Interviewer: The target is a DUF6922 domain-containing protein from Planctomycetota: MDSTLPESWRVFFWDYDFASLRQEANRECVIGRMLSHGTWDAIAWTRNTYGDAAIREWILRHEGRCLTSEQLRFWELVLDLPSDAVDAWIAVPERKIWEGTGSA

The starting binder is a nanobody, numbered sequentially along its chain: QVQLVESGGGSAQPGGSLRLSCAVSGSLSNILAAGWFRQAPGKQRELVARIFSDGGLTNYADSVKGRFTISRDNGWNTVYLQSNSLKPEDSAVYYCNVVELDDGYTKRYDYWGQGTQVTVSS

Predicted structure:
Amino acid sequence: MDSTLPESWRVFFWDYDFASLRQEANRECVIGRMLSHGTWDAIAWTRNTYGDAAIREWILRHEGRCLTSEQLRFWELVLDLPSDAVDAWIAVPERKIWEGTGSA
Amino acid sequence: QVQLVESGGGSAQPGGSLRLSCAVSGSLSNILAAGWFRQAPGKQRELVARIFSDGGLTNYADSVKGRFTISRDNGWNTVYLQSNSLKPEDSAVYYCNVVELDDGYTKRYDYWGQGTQVTVSS
């Protein structure tokens, strides 16, 4: 049985039909939104719900997309991400457009 | 110059406690985390505990969970490791580490202390 998301996370999914989201069926977009927009308690929930291994695989598969440089450095330490991969992801020129002001 | 100086090491009996301190001096602006690592002879250096600047998040090695507690003062001038219920397997050189990010978060800088020996009698 696939659980609905806790109501407190609705604020992070403003562009979805939130009531239709399911933890397992929609885990890809849920992980991505929670990591990119979530507060610390949302981050904790995400780690408890899916586990660090799933978050690590998600970040690697998406090549750091949708995360800021600061968020990537945080996850680099927490998840022991390859530092050379993180460096490369942060250096991608398209990231400036995606992040807005991610590089100074 | 950034310098990290460990203290509080020494000898302990099994079941004893030691409080390690790491004095952080110099100019650091964007500290991401501070931590304690250890290295026993012939082994690779391993993470023991880490504390992050945001949210107060902590990580512990499974082997020390419930026995060791990492903390720091509000200014990050000192980082502590309270090491309780010590075992002979905890014998190692303990190193303090601080991770700093540059203003753009593009570069990561690791700073290391010179280490303090912890020896737990077998």
């Amino acid at each position: 049985m696939d659980s609905t998301l806790p109501e407190s996370w609705r604020v992070f999914f403003w562009d979805y039909d939130f009531a239709s989201l399911r933890q397992e069926a929609n885990r890809e977009c849920v992980i991505g939104r929670m990591l990119s927009h979530g507060t610390w308690d949302a981050i904790a929930w995400t780690r408890n719900t899916y586990g660090d291994a799933a978050i690590r695989e998600w970040i690697l598969r998406h090549e750091g997309r949708c995360l800021t440089s600061e968020q990537l450095r945080f996850w680099e330490l927490v998840l022991d991400l390859p530092s050379d991969a993180v460096d490369a992801w942060i250096a991608v020129p398209e990231r400036k457009i995606w992040e807005g002001t991610g590089s100074a | 110059q950034v310098q990290l100086v460990e203290s509080g090491g020494g000898s302990a009996q099994p079941g004893g406690s030691l409080r390690l301190s790491c004095a952080v001096s110099g100019s650091l602006s964007n500290i991401l985390a501070a931590g304690w690592f250890r290295q026993a002879p012939g082994k690779q250096r391993e993470l023991v505990a880490r504390i992050f600047s945001d949210g107060g998040l902590t990580n512990y090695a499974d082997s020390v969970k419930g026995r060791f507690t990492i903390s720091r003062d509000n200014g990050w001038n000192t980082v502590y490791l309270q090491s309780n219920s010590l075992k002979p397997e905890d014998s190692a050189v303990y190193y303090c580490n601080v991770v700093e990010l540059d203003d753009g978060y593009t570069k990561r800088y690791d700073y290391w202390g010179q280490g303090t020996q912890v020896t737990v009698s077998s």

Designer: Every structure and outcome here is a computed prediction, with no lab measurement behind it.

Interviewer: The binder's Phe52, in CDR2, rests against the target's Phe74, Leu77 and Val78. True or false: Phe52Tyr strengthens binding.

Designer: False; predicted binding gets far weaker, and the mutant has no reliable placement on the target. Tyrosine adds only a hydroxyl, so I infer that this greasy patch lacks either room or a hydrogen-bond partner for it. The starting design remains the parent, on which further edits are made.

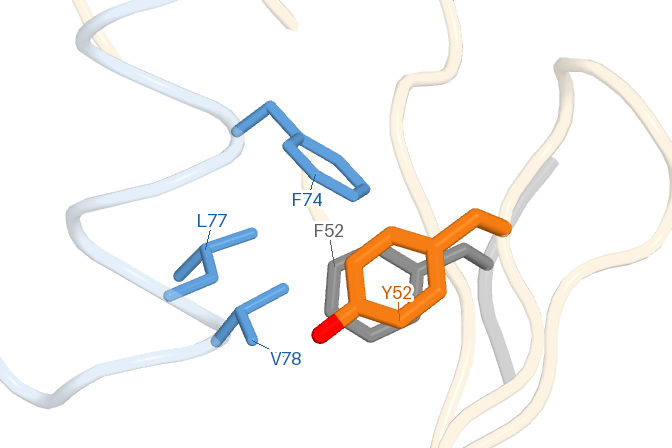
Phe52Tyr beside the target's Phe74, Leu77 and Val78, with the old side chain gray, the new one orange and target residues blue. The close-ups each come from a single predicted structure, whose polar contacts are dashed; the text counts only contacts that most of the models share.

Interviewer: Val99, in the binder's CDR3, touches the target's Leu77. Is Val99Tyr expected to increase affinity?

Designer: No; a decrease is expected. The mutant's position is too uncertain to read contacts from, but a large ring may not fit where the compact valine sits.

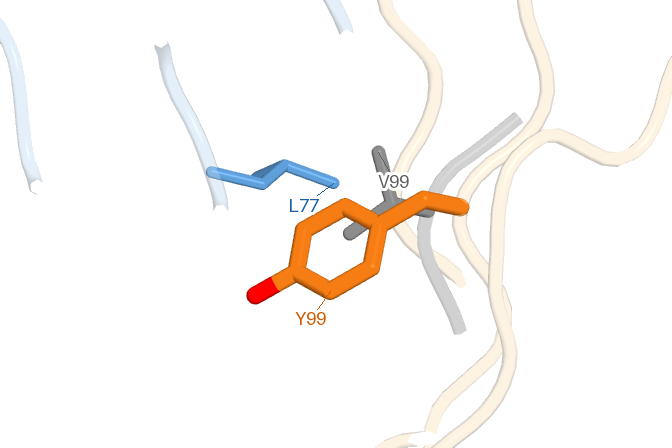
Val99Tyr with the target's Leu77.

Interviewer: The binder's Leu32, in CDR1, meets the target's Arg73, Phe74 and Leu77, while Leu57, in CDR2, meets that same Phe74. Suppose I introduce Leu32Phe and Leu57Phe. What happens?

Designer: Predicted binding increases, and this mutant becomes the parent. Both positions keep their partners, with Phe32 also reaching the target's Glu70 and Phe57 its Trp40. The binder's Tyr105 gains a hydrogen bond to Glu70 and a backbone one to Arg73, though its Asp54 leaves Trp40. The larger rings probably cover this partly aromatic surface better, but I can't credit either edit separately.

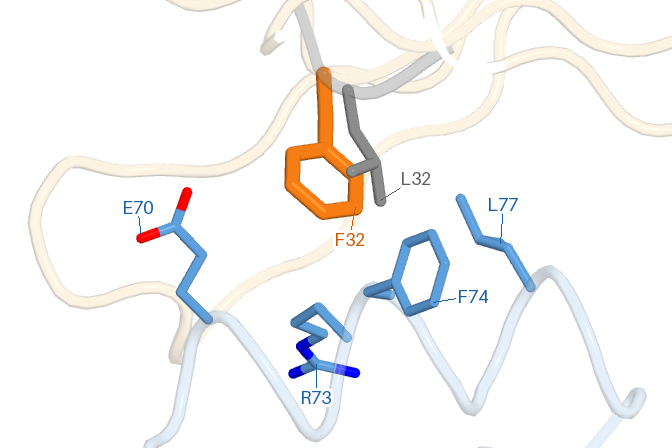
Leu32Phe among the target's Glu70, Arg73, Phe74 and Leu77.

Interviewer: Take that new Phe32 together with CDR3's Thr106, which makes a backbone hydrogen bond to the target's Arg73 and touches its Ile90. Does Phe32Ile with Thr106Asn weaken or strengthen the association?

Designer: It weakens it, by prediction. Ile32 reaches only the target's Leu77, and Asn106 keeps the backbone bond but loses Ile90. The binder's Arg108 also stops packing against the target's Glu76, while Asp54 returns to the target's Trp40. Lost packing at either edited position could be responsible.

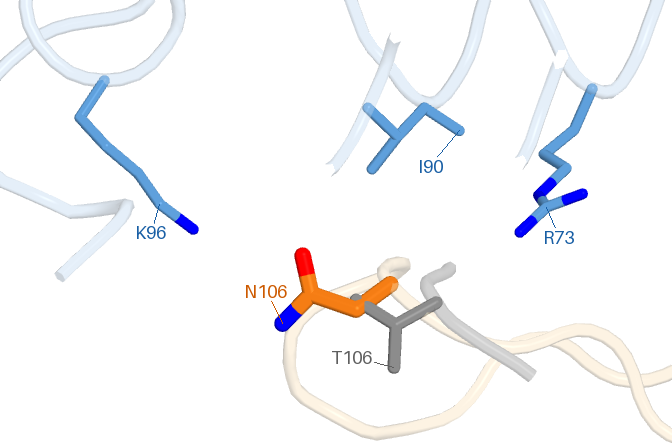
Thr106Asn near the target's Arg73, Ile90 and Lys96.

Interviewer: In the parent, CDR2's Asn59 hydrogen-bonds to the target's Arg47, and Phe32 spans the target's helix from Glu70 to Leu77. If it acquires Phe32Pro and Asn59Tyr, which way would binding move?

Designer: Downward, the prediction says. Pro32 retains just Leu77, and Tyr59 trades the hydrogen bond for a glancing approach to the target's Arg47 and Val78. The binder's Asp54 and Arg108 change as in the previous mutant. The missing ring and hydrogen bond are both plausible costs, and proline may also constrain the loop.

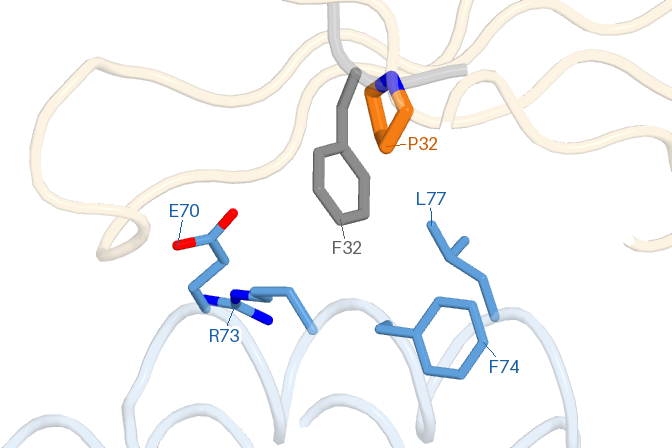
Phe32Pro with the target's Glu70, Arg73, Phe74 and Leu77.

Interviewer: Back to the binder's Phe52, on the target's Phe74, Leu77 and Val78, and Thr106, on the target's Arg73 and Ile90. True or false: Phe52Leu with Thr106Gln strengthens binding.

Designer: False; modelled binding gets weaker. Leu52 keeps the same neighbours, while Gln106 holds the backbone bond but lets go of Ile90. The binder's Asn59 loses its bond to the target's Arg47, and Asp54 regains the target's Trp40. Both edits may loosen the fit, and this pair doesn't separate them.

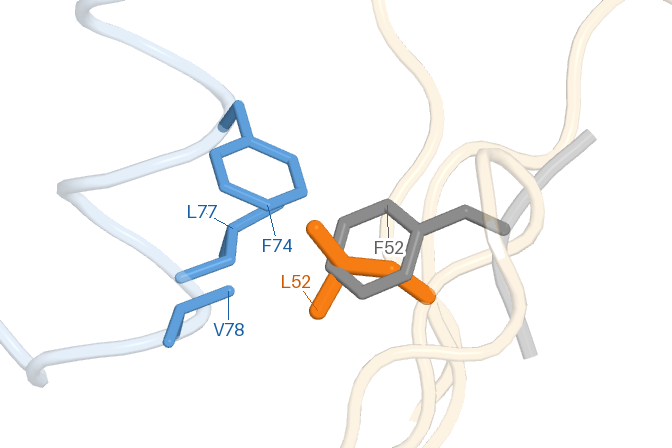
Phe52Leu against the target's Phe74, Leu77 and Val78.

Interviewer: In CDR3, Lys107 only grazes the target's Arg73, whereas Arg108 lies against the target's Glu76 and forms a salt bridge with it. Is Lys107Arg with Arg108Tyr expected to increase affinity?

Designer: No; a large decrease is expected, and no trustworthy bound arrangement emerges. Lys107Arg preserves its charge, but tyrosine cannot make a salt bridge, so I suspect position 108, though the edits come together.

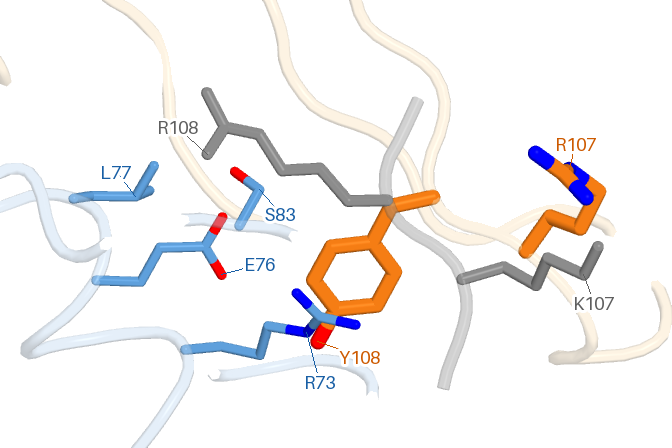
Arg108Tyr and Lys107Arg, laid onto the parent's pose, with the target's Arg73, Glu76, Leu77 and Ser83.

Interviewer: CDR3's Leu101 leans on the target's Arg73, and Thr106 contacts both that arginine and the target's Ile90. Say I introduce Leu101Trp and Thr106Val. What happens to binding?

Designer: Computed binding decreases sharply, leaving no dependable contacts to explain why. Tryptophan might crowd Arg73, or the loop might miss threonine's hydroxyl, which the similarly shaped valine lacks.

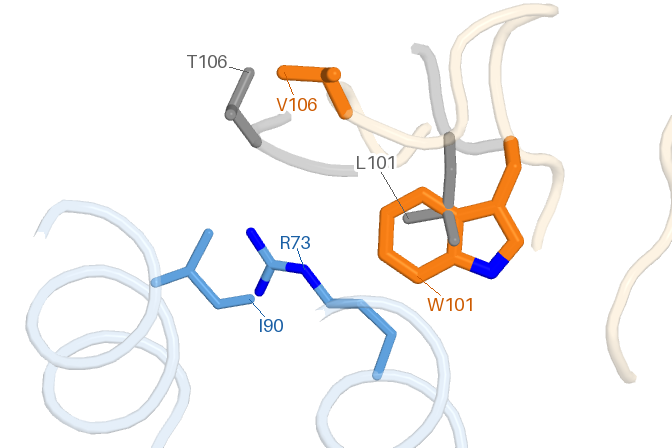
Leu101Trp and Thr106Val beside the target's Arg73 and Ile90.

Interviewer: CDR2's Arg50 touches the target's Leu77 and hydrogen-bonds to its backbone. The binder's Phe32 covers that leucine along with Glu70, Arg73 and Phe74. Does Phe32Val with Arg50Met weaken or strengthen the association?

Designer: It is predicted to weaken it. Val32 merely brushes Leu77, while Met50 still packs there without the hydrogen bond. Shrinking position 32 again strips away contacts, which seems a likely cause, but methionine's own effect is unresolved.

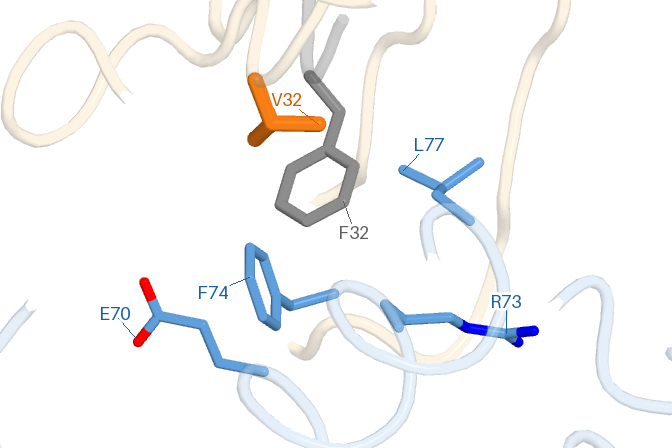
Phe32Val with the target's Glu70, Arg73, Phe74 and Leu77.

Interviewer: Imagine the parent acquires Phe52Leu alone, replacing the ring that lies on the target's Phe74, Leu77 and Val78. Which direction would binding move?

Designer: Downward in the model, so this edit is costly even without Thr106Gln. Leu52 touches the same residues, but the binder's Asn59 loses its bond to the target's Arg47. Gains elsewhere don't compensate: the binder's Leu47 touches the target's Asp80, Arg50 forms a salt bridge with that aspartate, and Asp54 meets the target's Trp40. A flat ring probably fills this patch better than a smaller, branched chain.

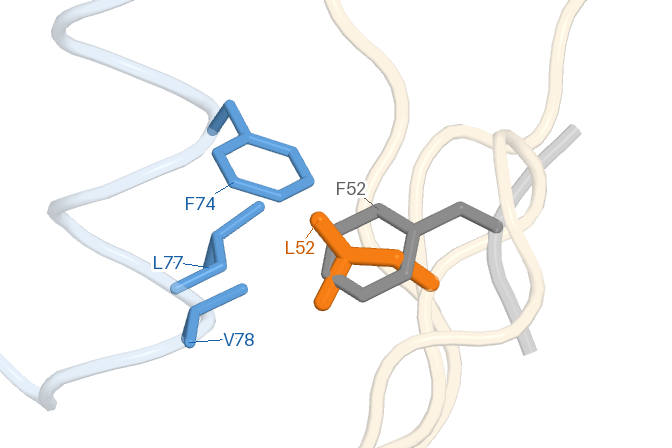
Phe52Leu next to the target's Phe74, Leu77 and Val78.

Interviewer: At that same hydrophobic patch, true or false: Phe52Asn strengthens binding.

Designer: False; predicted binding gets much weaker. Asn52 keeps only the target's Phe74. The binder's Phe57 picks up the target's Ile43 and Ala44, and Asp54 its Trp40, while Arg108 loses its packing on the target's Glu76. A small polar amide seems a poor cover for this surface. Taken with tyrosine and leucine, it suggests the site prefers a wholly nonpolar ring.

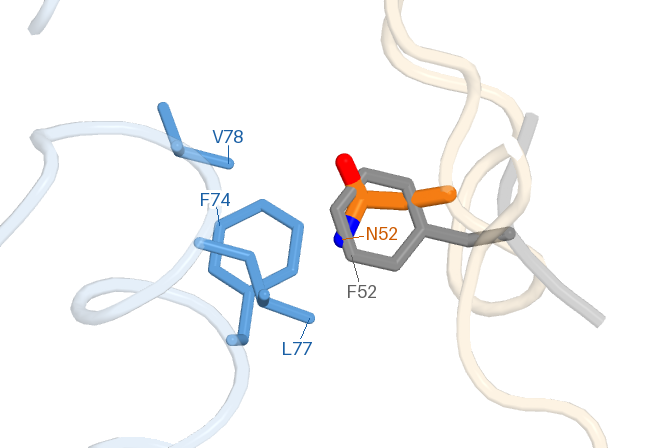
Phe52Asn with the target's Phe74, Leu77 and Val78.

Interviewer: The binder's Arg50 bonds to the backbone of the target's Leu77, and Arg108 pairs with the target's Glu76. Is Arg50Ser with Arg108Tyr expected to increase affinity?

Designer: No; a steep decrease is expected, and the mutant cannot be placed with confidence. Serine is probably too short to reach Leu77, and tyrosine again removes the charge facing Glu76. Either could contribute.

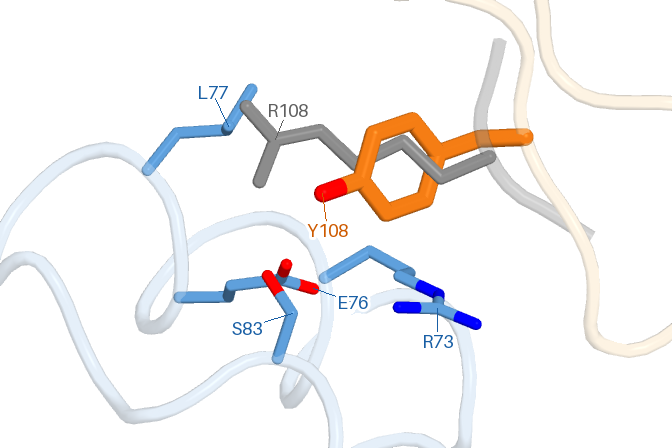
Arg108Tyr, laid onto the parent's pose, near the target's Arg73, Glu76, Leu77 and Ser83.

Interviewer: What happens if I introduce only Arg108Ser, at the position paired with the target's Glu76?

Designer: Predicted binding decreases greatly, with no convincing bound position. This isolates the binder's Arg108 as important. Serine has neither its charge nor its reach, and since the mutants carrying bulky tyrosine also fare badly, I infer that the salt bridge matters.

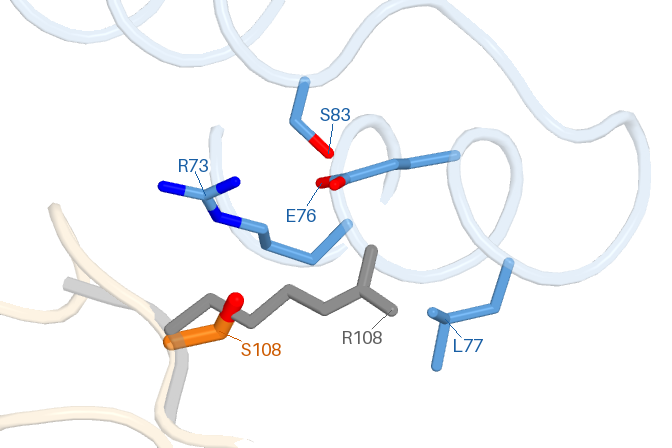
Arg108Ser, laid onto the parent's pose, with the target's Arg73, Glu76, Leu77 and Ser83.

Interviewer: CDR3's Tyr105 lies across the target's Ser69, Glu70 and Arg73, with a hydrogen bond to Glu70 and a backbone one to Arg73. Does Tyr105Leu with Arg108Ser, at the Glu76 salt bridge, weaken or strengthen the association?

Designer: It weakens it severely in the prediction, and the geometry is again uncertain. Arg108Ser does that by itself, so we learn only that leucine at 105 doesn't rescue it.

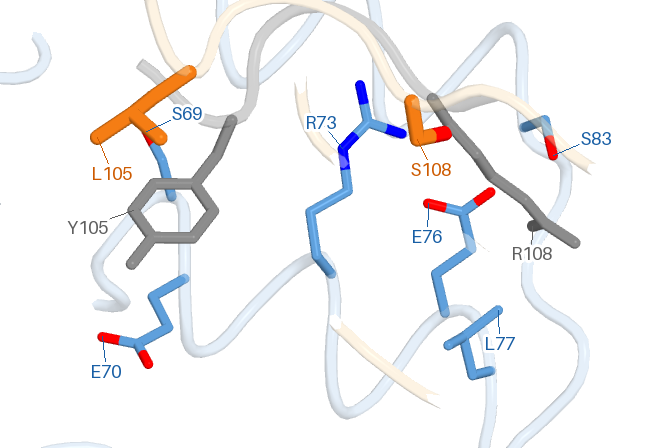
Tyr105Leu and Arg108Ser, laid onto the parent's pose, with target residues including Ser69, Glu70, Arg73 and Glu76.

Interviewer: CDR1's Ala33 just skims the target's Leu77, which the binder's Arg50 touches and hydrogen-bonds to. Were the parent to acquire Ala33Leu and Arg50Lys, where would binding go?

Designer: Far downward, as modelled, with no credible complex to inspect. Leucine may overfill the space available to alanine, or lysine may fit poorly despite keeping the charge. The cause stays open.

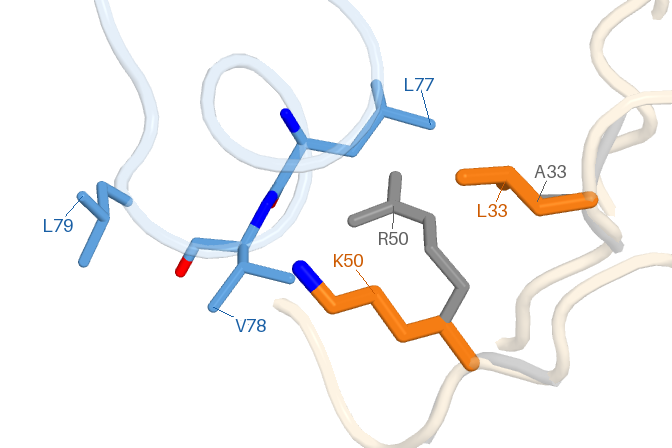
Arg50Lys and Ala33Leu, laid onto the parent's pose, beside the target's Leu77, Val78 and Leu79.

Interviewer: Consider that same Arg50, with its packing and backbone bond at the target's Leu77. True or false: Arg50Leu alone strengthens binding.

Designer: True, predicted binding improves, and this mutant becomes the parent. Leu50 gives up the hydrogen bond but nestles against the target's Leu77 and Val78, and the binder's Asn59 now touches Val78 too. The binder's Tyr105 loses its hydrogen bond to the target's Glu70. Better nonpolar packing apparently outweighs those bonds, perhaps helped by removing a charge from beside a greasy surface. The earlier edits at 50 all come paired with others, so they don't show that arginine is needed.

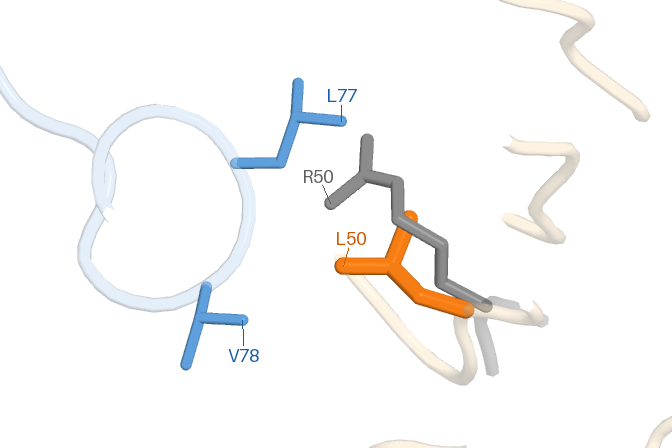
Arg50Leu with the target's Leu77 and Val78.

Interviewer: Which design is best overall?

Designer: The one carrying Leu32Phe, Arg50Leu and Leu57Phe. Its predicted binding is far better than the starting design's, although the modelled interface is only moderately confident. Its sequence is: QVQLVESGGGSAQPGGSLRLSCAVSGSLSNIFAAGWFRQAPGKQRELVALIFSDGGFTNYADSVKGRFTISRDNGWNTVYLQSNSLKPEDSAVYYCNVVELDDGYTKRYDYWGQGTQVTVSS

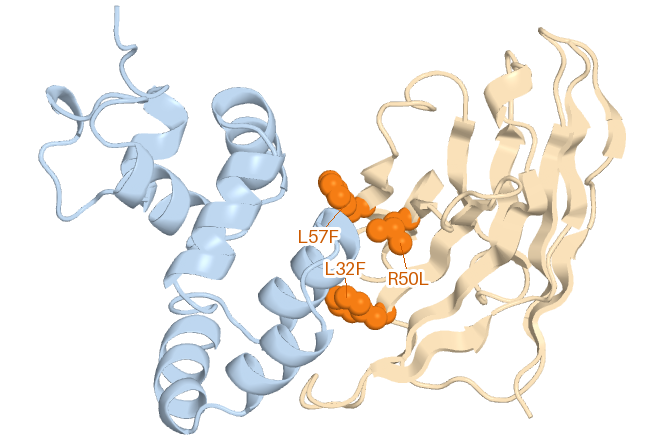
The whole final complex, with the target pale blue, the binder pale orange and the side chains that differ from the start as orange spheres.

Interviewer: What does this target want from a binder?

Designer: The predictions favor close, nonpolar cover over the target's helical patch of Phe74, Leu77 and Val78, extending to Trp40. On the binder, that means phenylalanine at 52, leucine at 50, and phenylalanines at 32 and 57, whose benefit is seen only as a pair. They also favor arginine at 108, opposite the target's Glu76.

The favored design keeps the binder's Asn59 bonded to the target's Arg47, and its Leu101, Tyr105 and Thr106 around the target's Arg73, though none of these is edited alone. The predictions argue against a smaller or more polar side chain at binder position 52, losing the arginine at 108, and tyrosine at 99. Less certainly, because those edits come in pairs, they discourage shrinking 32 or adding bulk at 33 and 101.